# Mutating a minibinder against NADH-cytochrome b5 reductase 1

Target, NADH-cytochrome b5 reductase 1: MVKEIGMIAGGTGITPMLQIVRAIVRNPNDKTKVTLLFGNMTEGDILLREELDQLAEKHPQQFKVYHVLNYPPKEWTQGTGYINKDILEQWLPKPSCDTQILICGPPLMLKAITAATVELGYEKPRSVSKLTDQVFKF

Starting binder: MDEEERDFVEIYREVLEEYLERRSRSGSNSGSSDYDYDAYVELLRALRSQLRGYRFLLYRRRNQ

This is the structural model for those sequences.
């Protein structure tokens, strides 16, 4: 069982991510740490924000969420633009046998994030992911 | 009912509600009775992704 999961979600791609995070943090025997990078166009587009932020507040040593917006409001302090290689390198767990990466979102985001993970040294995913792949695409 | 099954239903319902609410608010549609086909397609994509996420959880639980 991997020790760390990095998640990259865009838009409605958040759906499987929240489900997985809830299952992990609800199980006291599951010590897996999860980092979620969630990309959206505007602040108003962030689906399930209250649930995600509250979950991170309740489990700060186990779950972290980082929001990245293309068109952020003026006072925005988190990520800006698209989720790119620099943001992935800064936030994702390092490539190792104990790390798994989950990606779900629009096709162009999926393609861009997949390419960036290969550049960063994660295993190249299959075109159709298997549950054992280090980089799993929904 | 299994907690993961309950979570599946609740999460999808909330995504559906929030997505449609925000789309109506930001979409500034014509106000016509036209069906929003693009929203339908996007919600079906979301459902597919969540089903795969549910299968991921079942497999992970069985193989831990």
């Amino acid at each position: 069982m991997v020790k760390e999961i990095g998640m990259i979600a865009g838009g409605t791609g958040i759906t499987p991510m929240l489900q997985i995070v809830r299952a992990i943090v609800r199980n006291p025997n599951d010590k897996t740490k999860v980092t979620l990078l969630f990309g959206n166009m505007t602040e108003g587009d962030i689906l399930l924000r209250e649930e995600l932020d509250q979950l991170a507040e309740k489990h700060p040593q186990q779950f972290k969420v980082y929001h990245v917006l293309n068109y952020p409001p003026k006072e925005w302090t988190q990520g800006t633009g698209y989720i790119n290689k620099d943001i992935l390198e800064q936030w994702l767990p390092k490539p190792s046998c104990d790390t798994q990466i989950l990606i779900c979102g629009p096709p162009l985001m999926l393609k861009a994030i997949t390419a960036a993970t290969v550049e960063l040294g994660y295993e190249k995913p299959r075109s159709v992911s298997k549950l054992t792949d280090q980089v799993f695409k929904f | 009912m299994d907690e993961e099954e309950r979570d599946f239903v609740e999460i999808y319902r909330e995504v559906l509600e929030e997505y449609l609410e925000r789309r109506s608010r930001s979409g500034s549609n014509s106000g016509s009775s036209d069906y929003d086909y693009d929203a339908y397609v996007e919600l079906l994509r979301a459902l597919r992704s969540q089903l795969r996420g549910y299968r991921f959880l079942l497999y992970r639980r069985r193989n831990q």

All structures and binding outcomes here are computed predictions, not measurements.

## Round 1: Tyr19 to Ile, Ala46 to Lys, Ser49 to Leu

Where is this variant predicted to land relative to the starting binder, the initial baseline?

Result: Far below it. Binder Tyr19 and Ser49 originally touch target Thr12 and Pro16, respectively. The variant cannot be placed reliably, so contacts cannot explain the drop.

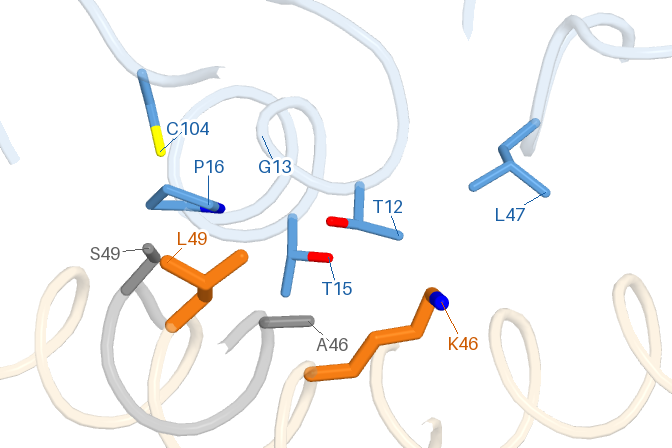
Ser49 to Leu and Ala46 to Lys (old side chains gray, new orange), with target Thr12, Thr15 and Pro16 (blue). The close-ups each come from a single predicted structure, whose polar contacts are dashed; the description keeps to bonds found in a majority of the models.

## Round 2: Glu18 to Arg, Glu42 to Gln, Tyr54 to Glu, Phe56 to Leu

Is predicted complex formation favoured or disfavoured by these mutations?

Result: Strongly disfavoured. In the baseline, binder Glu18 hydrogen-bonds to target Leu48's backbone, and binder Glu42 to target Thr12. No dependable complex emerges, and no single mutation can be blamed.

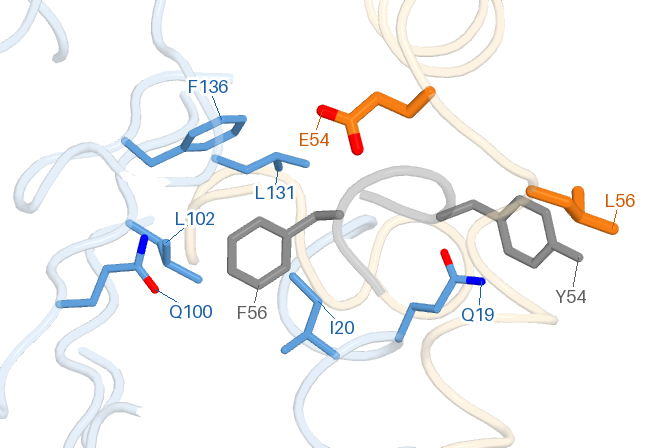
Phe56 to Leu and Tyr54 to Glu, overlaid on the earlier pose, with target Gln19, Leu102 and Leu131.

## Round 3: Phe8 to Met

Weaker or stronger: predicted binding with Met8?

Result: Stronger, and this becomes the baseline. Both side chains rest against target Gln19, so flexible methionine may simply fit there better than a rigid ring.

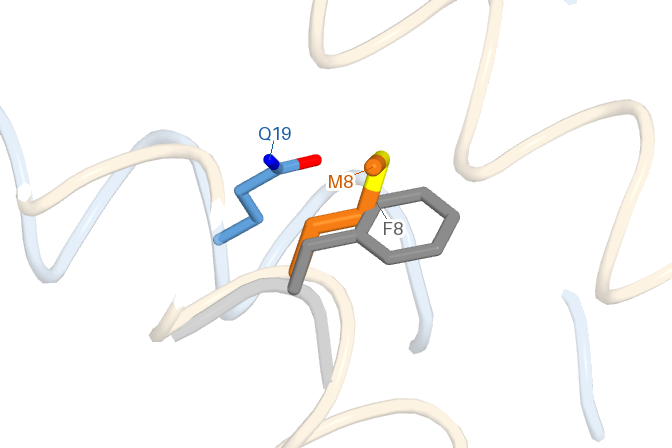
Phe8 to Met, with target Gln19.

## Round 4: Glu18 to Arg, Tyr19 to Leu, Ala46 to Tyr, Asn63 to Glu

Where does the prediction put this variant?

Result: Far below the baseline. Binder Ala46 lies close to target Thr12 and Thr15, where tyrosine might crowd, but the variant's placement is too uncertain to tell.

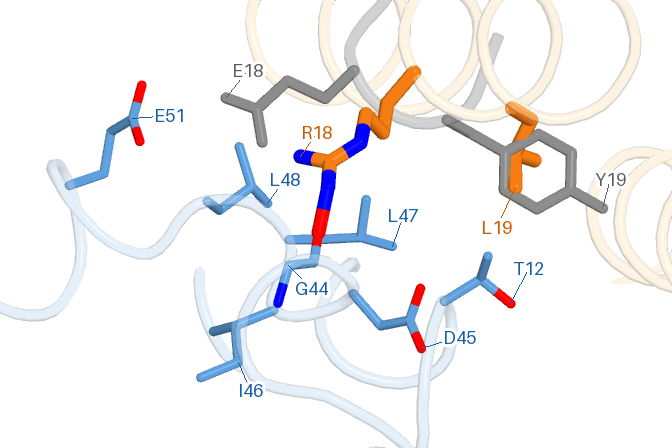
Glu18 to Arg and Tyr19 to Leu, with target Thr12, Leu48 and Glu51.

## Round 5: Arg52 to Glu

Does Glu52 favour or disfavour the modelled complex?

Result: Neither, and the baseline stays. Glutamate loses arginine's hydrogen bonds to the backbone of target Lys137 and Phe138 but still touches Phe138, suggesting those bonds are dispensable.

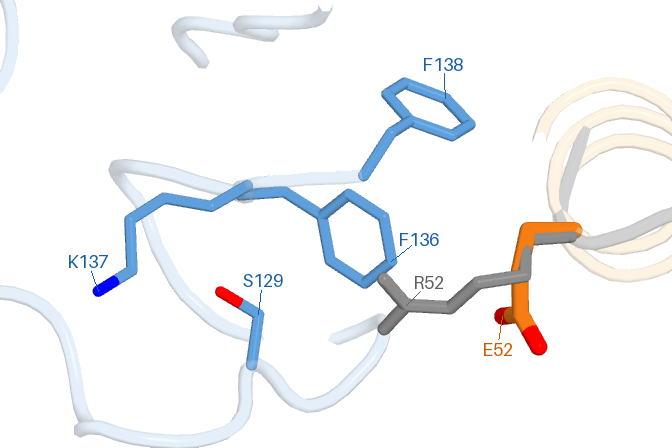
Arg52 to Glu, with target Phe136, Lys137 and Phe138.

## Round 6: Glu18 to Pro, Arg45 to Lys, Ser49 to Tyr

Weaker or stronger: this variant's expected binding?

Result: Much weaker. Binder Tyr49 reaches beyond target Pro16 to Thr12, Gly13 and Cys104, but the binder's positions 18 and 22 lose contact with target Asp45, Leu47 and Leu48. Proline may distort the first helix.

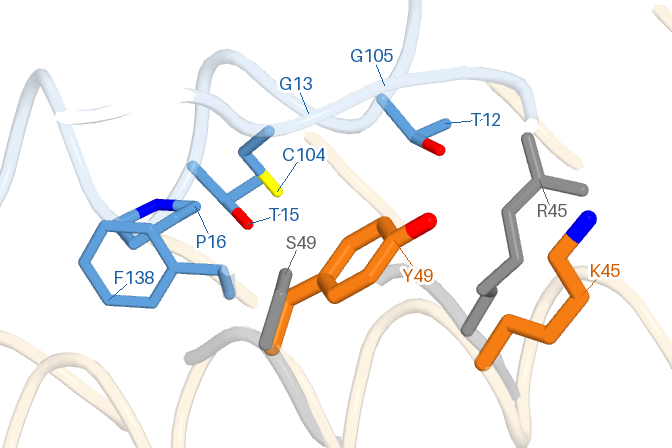
Ser49 to Tyr and Arg45 to Lys, with target Thr12, Pro16 and Cys104.

## Round 7: Asp7 to Gln, Gly53 to His, Gln64 to Ile

Is this variant predicted to land above or below the baseline?

Result: Far below, with no trustworthy bound arrangement. Neutral glutamine cannot keep binder Asp7's salt bridges to target Arg22 and Arg26, and histidine may overfill the space beside target Pro16 and Ile20.

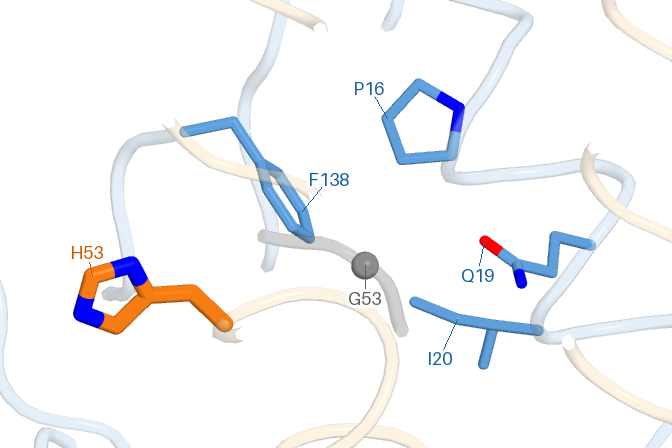
Gly53 to His, overlaid on the earlier pose, with target Pro16, Gln19, Ile20 and Phe138.

## Round 8: Asp7 to Arg

Is computed complex formation favoured or disfavoured by Arg7?

Result: Disfavoured. Salt bridges to target Arg22 and Arg26 give way to a positive charge beside Arg26, and binder Glu3 loses its own bridge there. Charge repulsion is the likely cause.

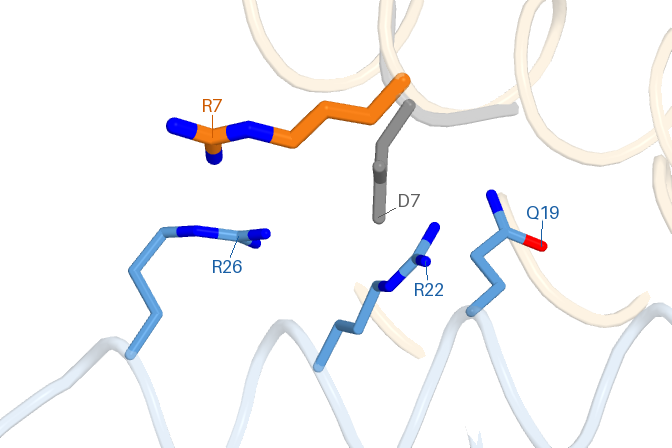
Asp7 to Arg, with target Arg22 and Arg26.

## Round 9: Met8 to Lys

Weaker or stronger: modelled binding with Lys8?

Result: Much weaker. Lysine only grazes target Gln19, where methionine sits closely, and binder Ile11 loses contact with target Arg22. A positive charge may be unwelcome near this arginine-bearing target helix.

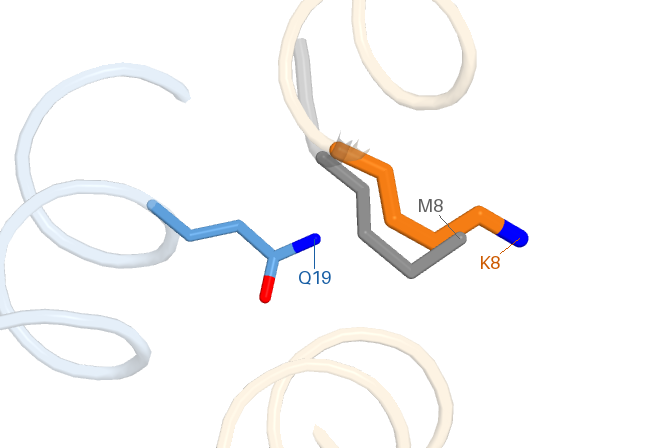
Met8 to Lys, with target Gln19.

## Round 10: Glu3 to Phe, Glu4 to Gln, Tyr54 to Glu, Tyr59 to Phe

Where is this combination expected to land?

Result: Far below the baseline. Beforehand, binder Glu3 pairs with target Arg26, and binder Tyr59 lies against target Leu131 and Thr132. The variant has no reliable placement, leaving the cause open.

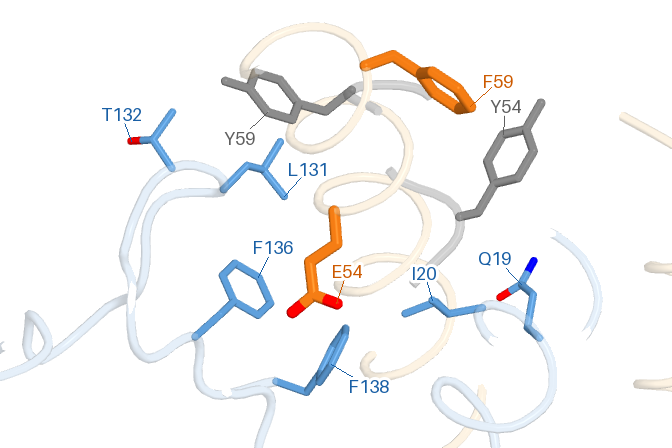
Tyr59 to Phe and Tyr54 to Glu, overlaid on the earlier pose, with target Gln19, Leu131 and Thr132.

## Round 11: Tyr19 to Leu, Arg45 to Tyr, Ala46 to Phe

Do these mutations favour or disfavour the predicted complex?

Result: They strongly disfavour it. Binder Phe46 presses against target Thr12 and Thr15, which alanine only brushes, while binder Glu18 loses its hold on target Leu48. The added bulk may shift the neighbouring helix.

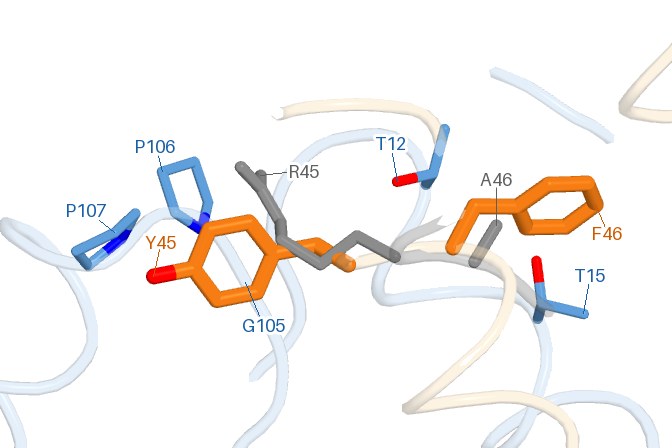
Ala46 to Phe and Arg45 to Tyr, with target Thr12, Thr15 and Pro107.

## Round 12: Leu57 to Phe

Weaker or stronger: computed binding with Phe57?

Result: Weaker. Leucine nestles among target Gln19, Ile20 and Ala23, whereas phenylalanine keeps only Ala23. Both are hydrophobic, so shape probably makes the difference.

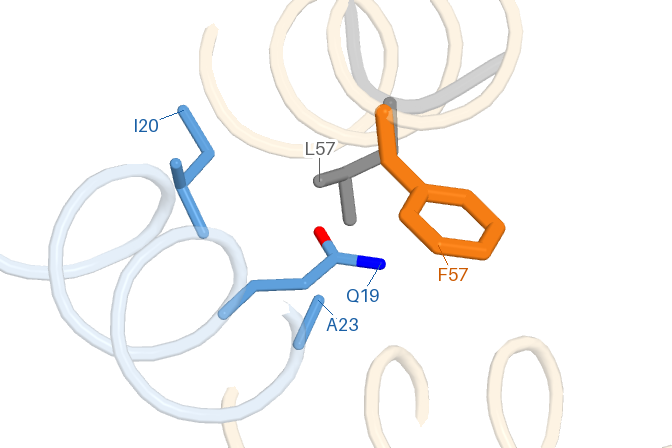
Leu57 to Phe, with target Gln19, Ile20 and Ala23.

## Round 13: Glu3 to Tyr

Where does the Tyr3 variant land in the prediction?

Result: On par with the baseline, which stays. Tyrosine still lies against target Arg26 and replaces the salt bridge with a hydrogen bond, apparently an even trade.

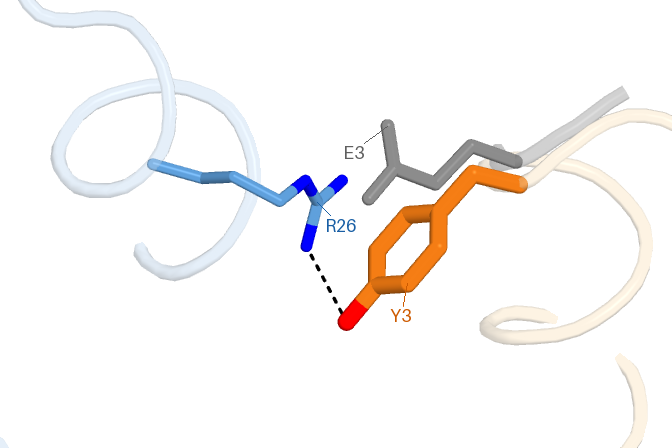
Glu3 to Tyr, with target Arg26.

## Round 14: Tyr19 to Gln, Arg22 to Val, Asn63 to Glu

Is modelled complex formation favoured or disfavoured here?

Result: Strongly disfavoured. Binder Gln19 keeps the contact with target Thr12, but binder Val22 hardly reaches target Asp45 and Leu47, where arginine rests. The lost reach may matter, though it is not tested alone.

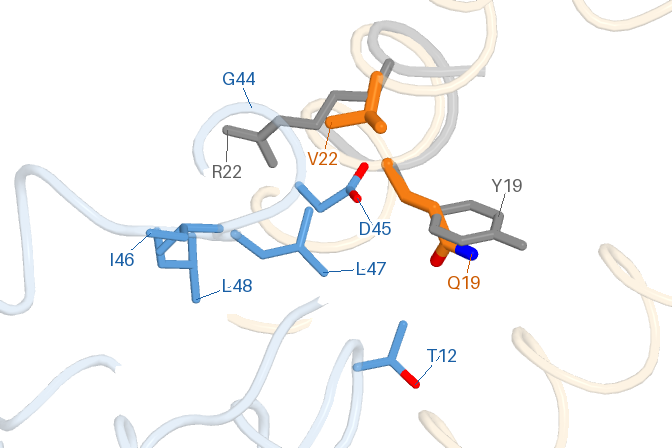
Arg22 to Val and Tyr19 to Gln, with target Thr12, Asp45 and Leu47.

## Round 15: Tyr19 to Lys

Weaker or stronger: predicted binding with Lys19?

Result: Weaker. Lysine still touches target Thr12 and adds Leu47, but binder Glu42 loses its hydrogen bond to Thr12. That loss, or the missing ring, may outweigh new hydrogen bonds to target Thr15 and Gln19.

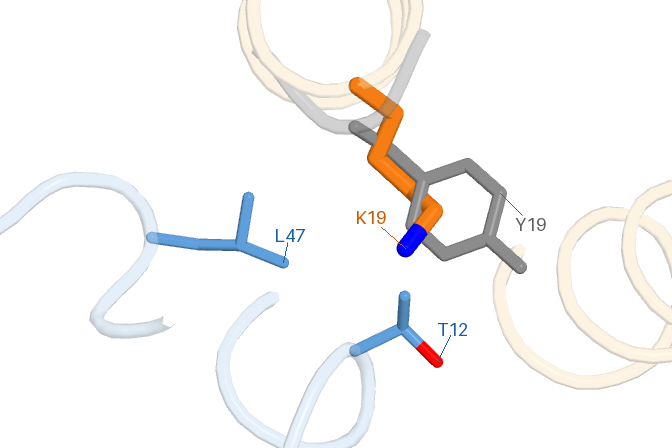
Tyr19 to Lys, with target Thr12 and Leu47.

## Round 16: Glu14 to Leu, Phe56 to Leu, Asn63 to Gln

Where is this variant predicted to land relative to the baseline?

Result: Above it, and all three mutations carry forward. Binder Leu14 touches target Glu51, plausibly relieving repulsion between the glutamates. Binder Leu56 keeps target Leu102 and Leu131 while giving up Ile20 and Gln100, and binder Gln63 newly meets target Met1. Their contributions cannot be separated.

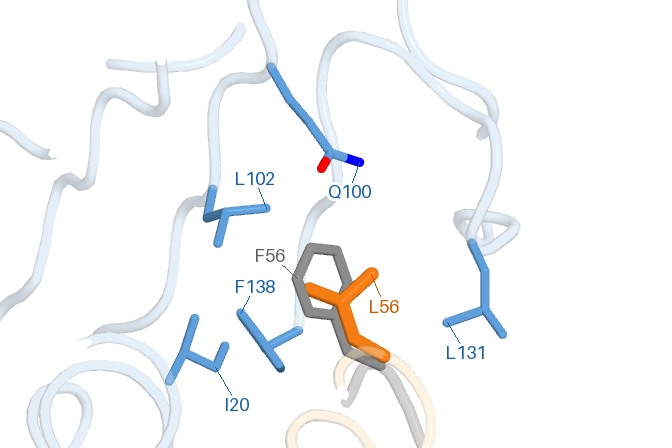
Phe56 to Leu, with target Ile20, Gln100, Leu102 and Leu131.

## Round 17: Glu4 to Phe, Ser26 to Met, Gly53 to Ala, Arg55 to Glu

Is predicted complex formation favoured or disfavoured by this combination?

Result: Favoured, making this the baseline. Binder Ala53 settles against target Pro16, Gln19, Ile20 and Phe138, which glycine only skims. Its methyl group may fill a gap and steady the helix, though no mutation is isolated. Binder Glu55 makes closer contact with target Leu131, binder Phe4 keeps target Ala23, and binder Met26 makes no lasting contact.

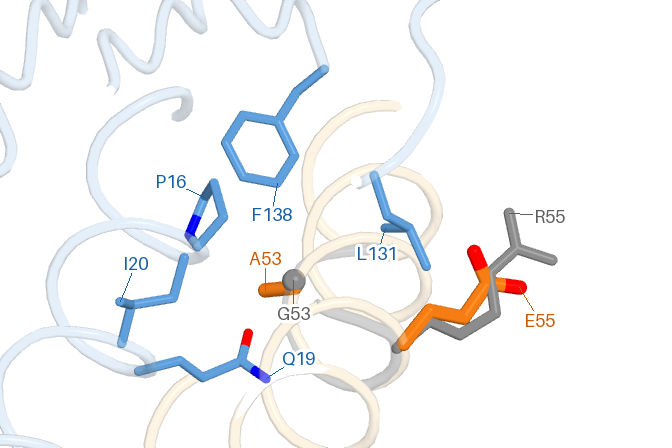
Gly53 to Ala and Arg55 to Glu, with target Pro16, Ile20, Leu131 and Phe138.

## Round 18: Met8 to Ser, Tyr19 to Thr, Arg52 to Phe

Weaker or stronger: expected binding with these mutations?

Result: Much weaker. Binder Ser8 trades packing for a hydrogen bond at target Gln19, and binder Thr19 scarcely reaches target Thr12 and Leu47. Binder Phe52 keeps target Phe136 and Phe138 but loses a hydrogen bond to Ser129. The shorter side chains may leave gaps.

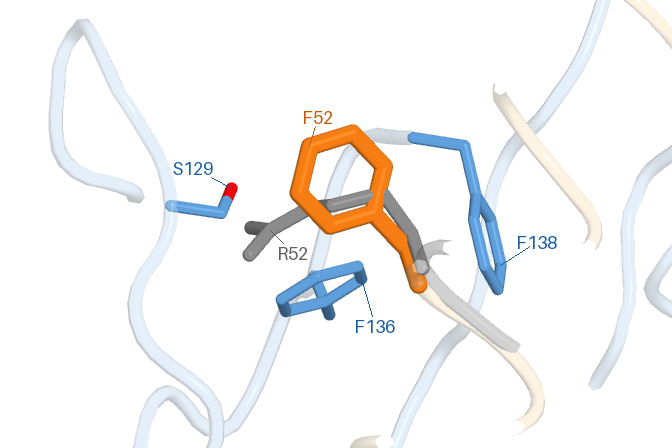
Arg52 to Phe, with target Ser129, Phe136 and Phe138.

## Round 19: Met8 to Ile, Ile11 to Gln, Glu18 to Thr, Gln50 to Phe

Where does the prediction place this variant?

Result: Far below the baseline. Target Gln19 loses contact with binder position 8 and its hydrogen bonds with position 50, while target Thr15 loses binder positions 11 and 50. A looser fit along this target helix probably contributes.

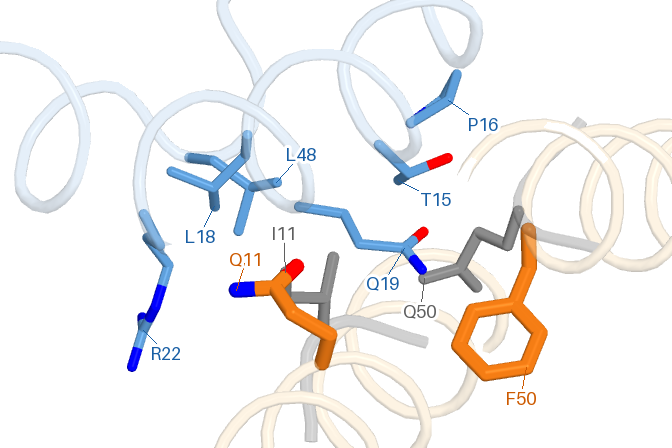
Ile11 to Gln and Gln50 to Phe, with target Thr15, Leu18 and Gln19.

## Which design comes out best?

The round 17 design does, with predicted binding far better than the starting binder's. It carries Phe8 to Met plus all the mutations of rounds 16 and 17.

Final binder: MDEFERDMVEIYRLVLEEYLERRSRMGSNSGSSDYDYDAYVELLRALRSQLRAYELLLYRRRQQ

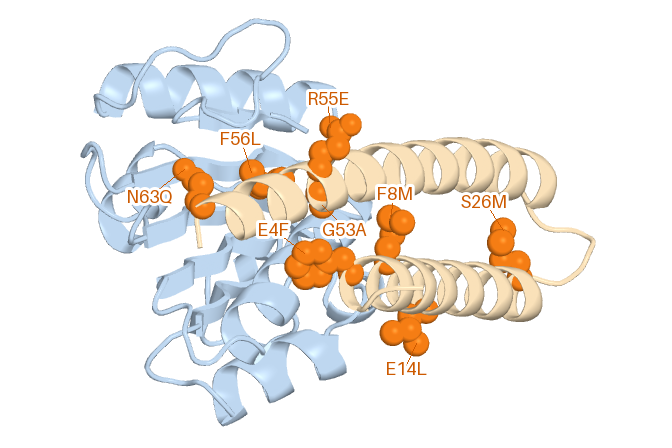
The final complex, with the target pale blue, the binder pale orange and side chains that differ from the start as orange spheres.

## What does this target want from a binder?

The predictions favour two binder helices fitted closely around the target helix bearing Thr15, Gln19 and Ala23. On the binder's first helix, they favour acidic Asp7 facing target Arg22 and Arg26, flexible, uncharged Met8 against target Gln19, and aromatic Tyr19 beside target Thr12. Single mutations support each choice. With less direct evidence, the binder's hydrophobic Ile11, Leu14 and Val15 extend this surface, and its long Arg22 reaches the target's backbone at Gly44 and Asp45.

On the second helix, the best predicted design uses small Ala53 and aliphatic Leu56 and Leu57 against the target's hydrophobic patch around Ile20, Leu102 and Phe138, though only Leu57 is tested alone. Polar contacts flank them: binder Glu42, Gln50 and Arg60 pair with target Thr12, Gln19 and Asp30, respectively. Binder positions 3 and 52 tolerate some change.

The predictions argue against positive charge at binder positions 7, 8 and 19, and against phenylalanine at 57. More tentatively, since these come only in combinations, they disfavour proline at 18, a short side chain at 22, and bulk at 46, 49 or 53.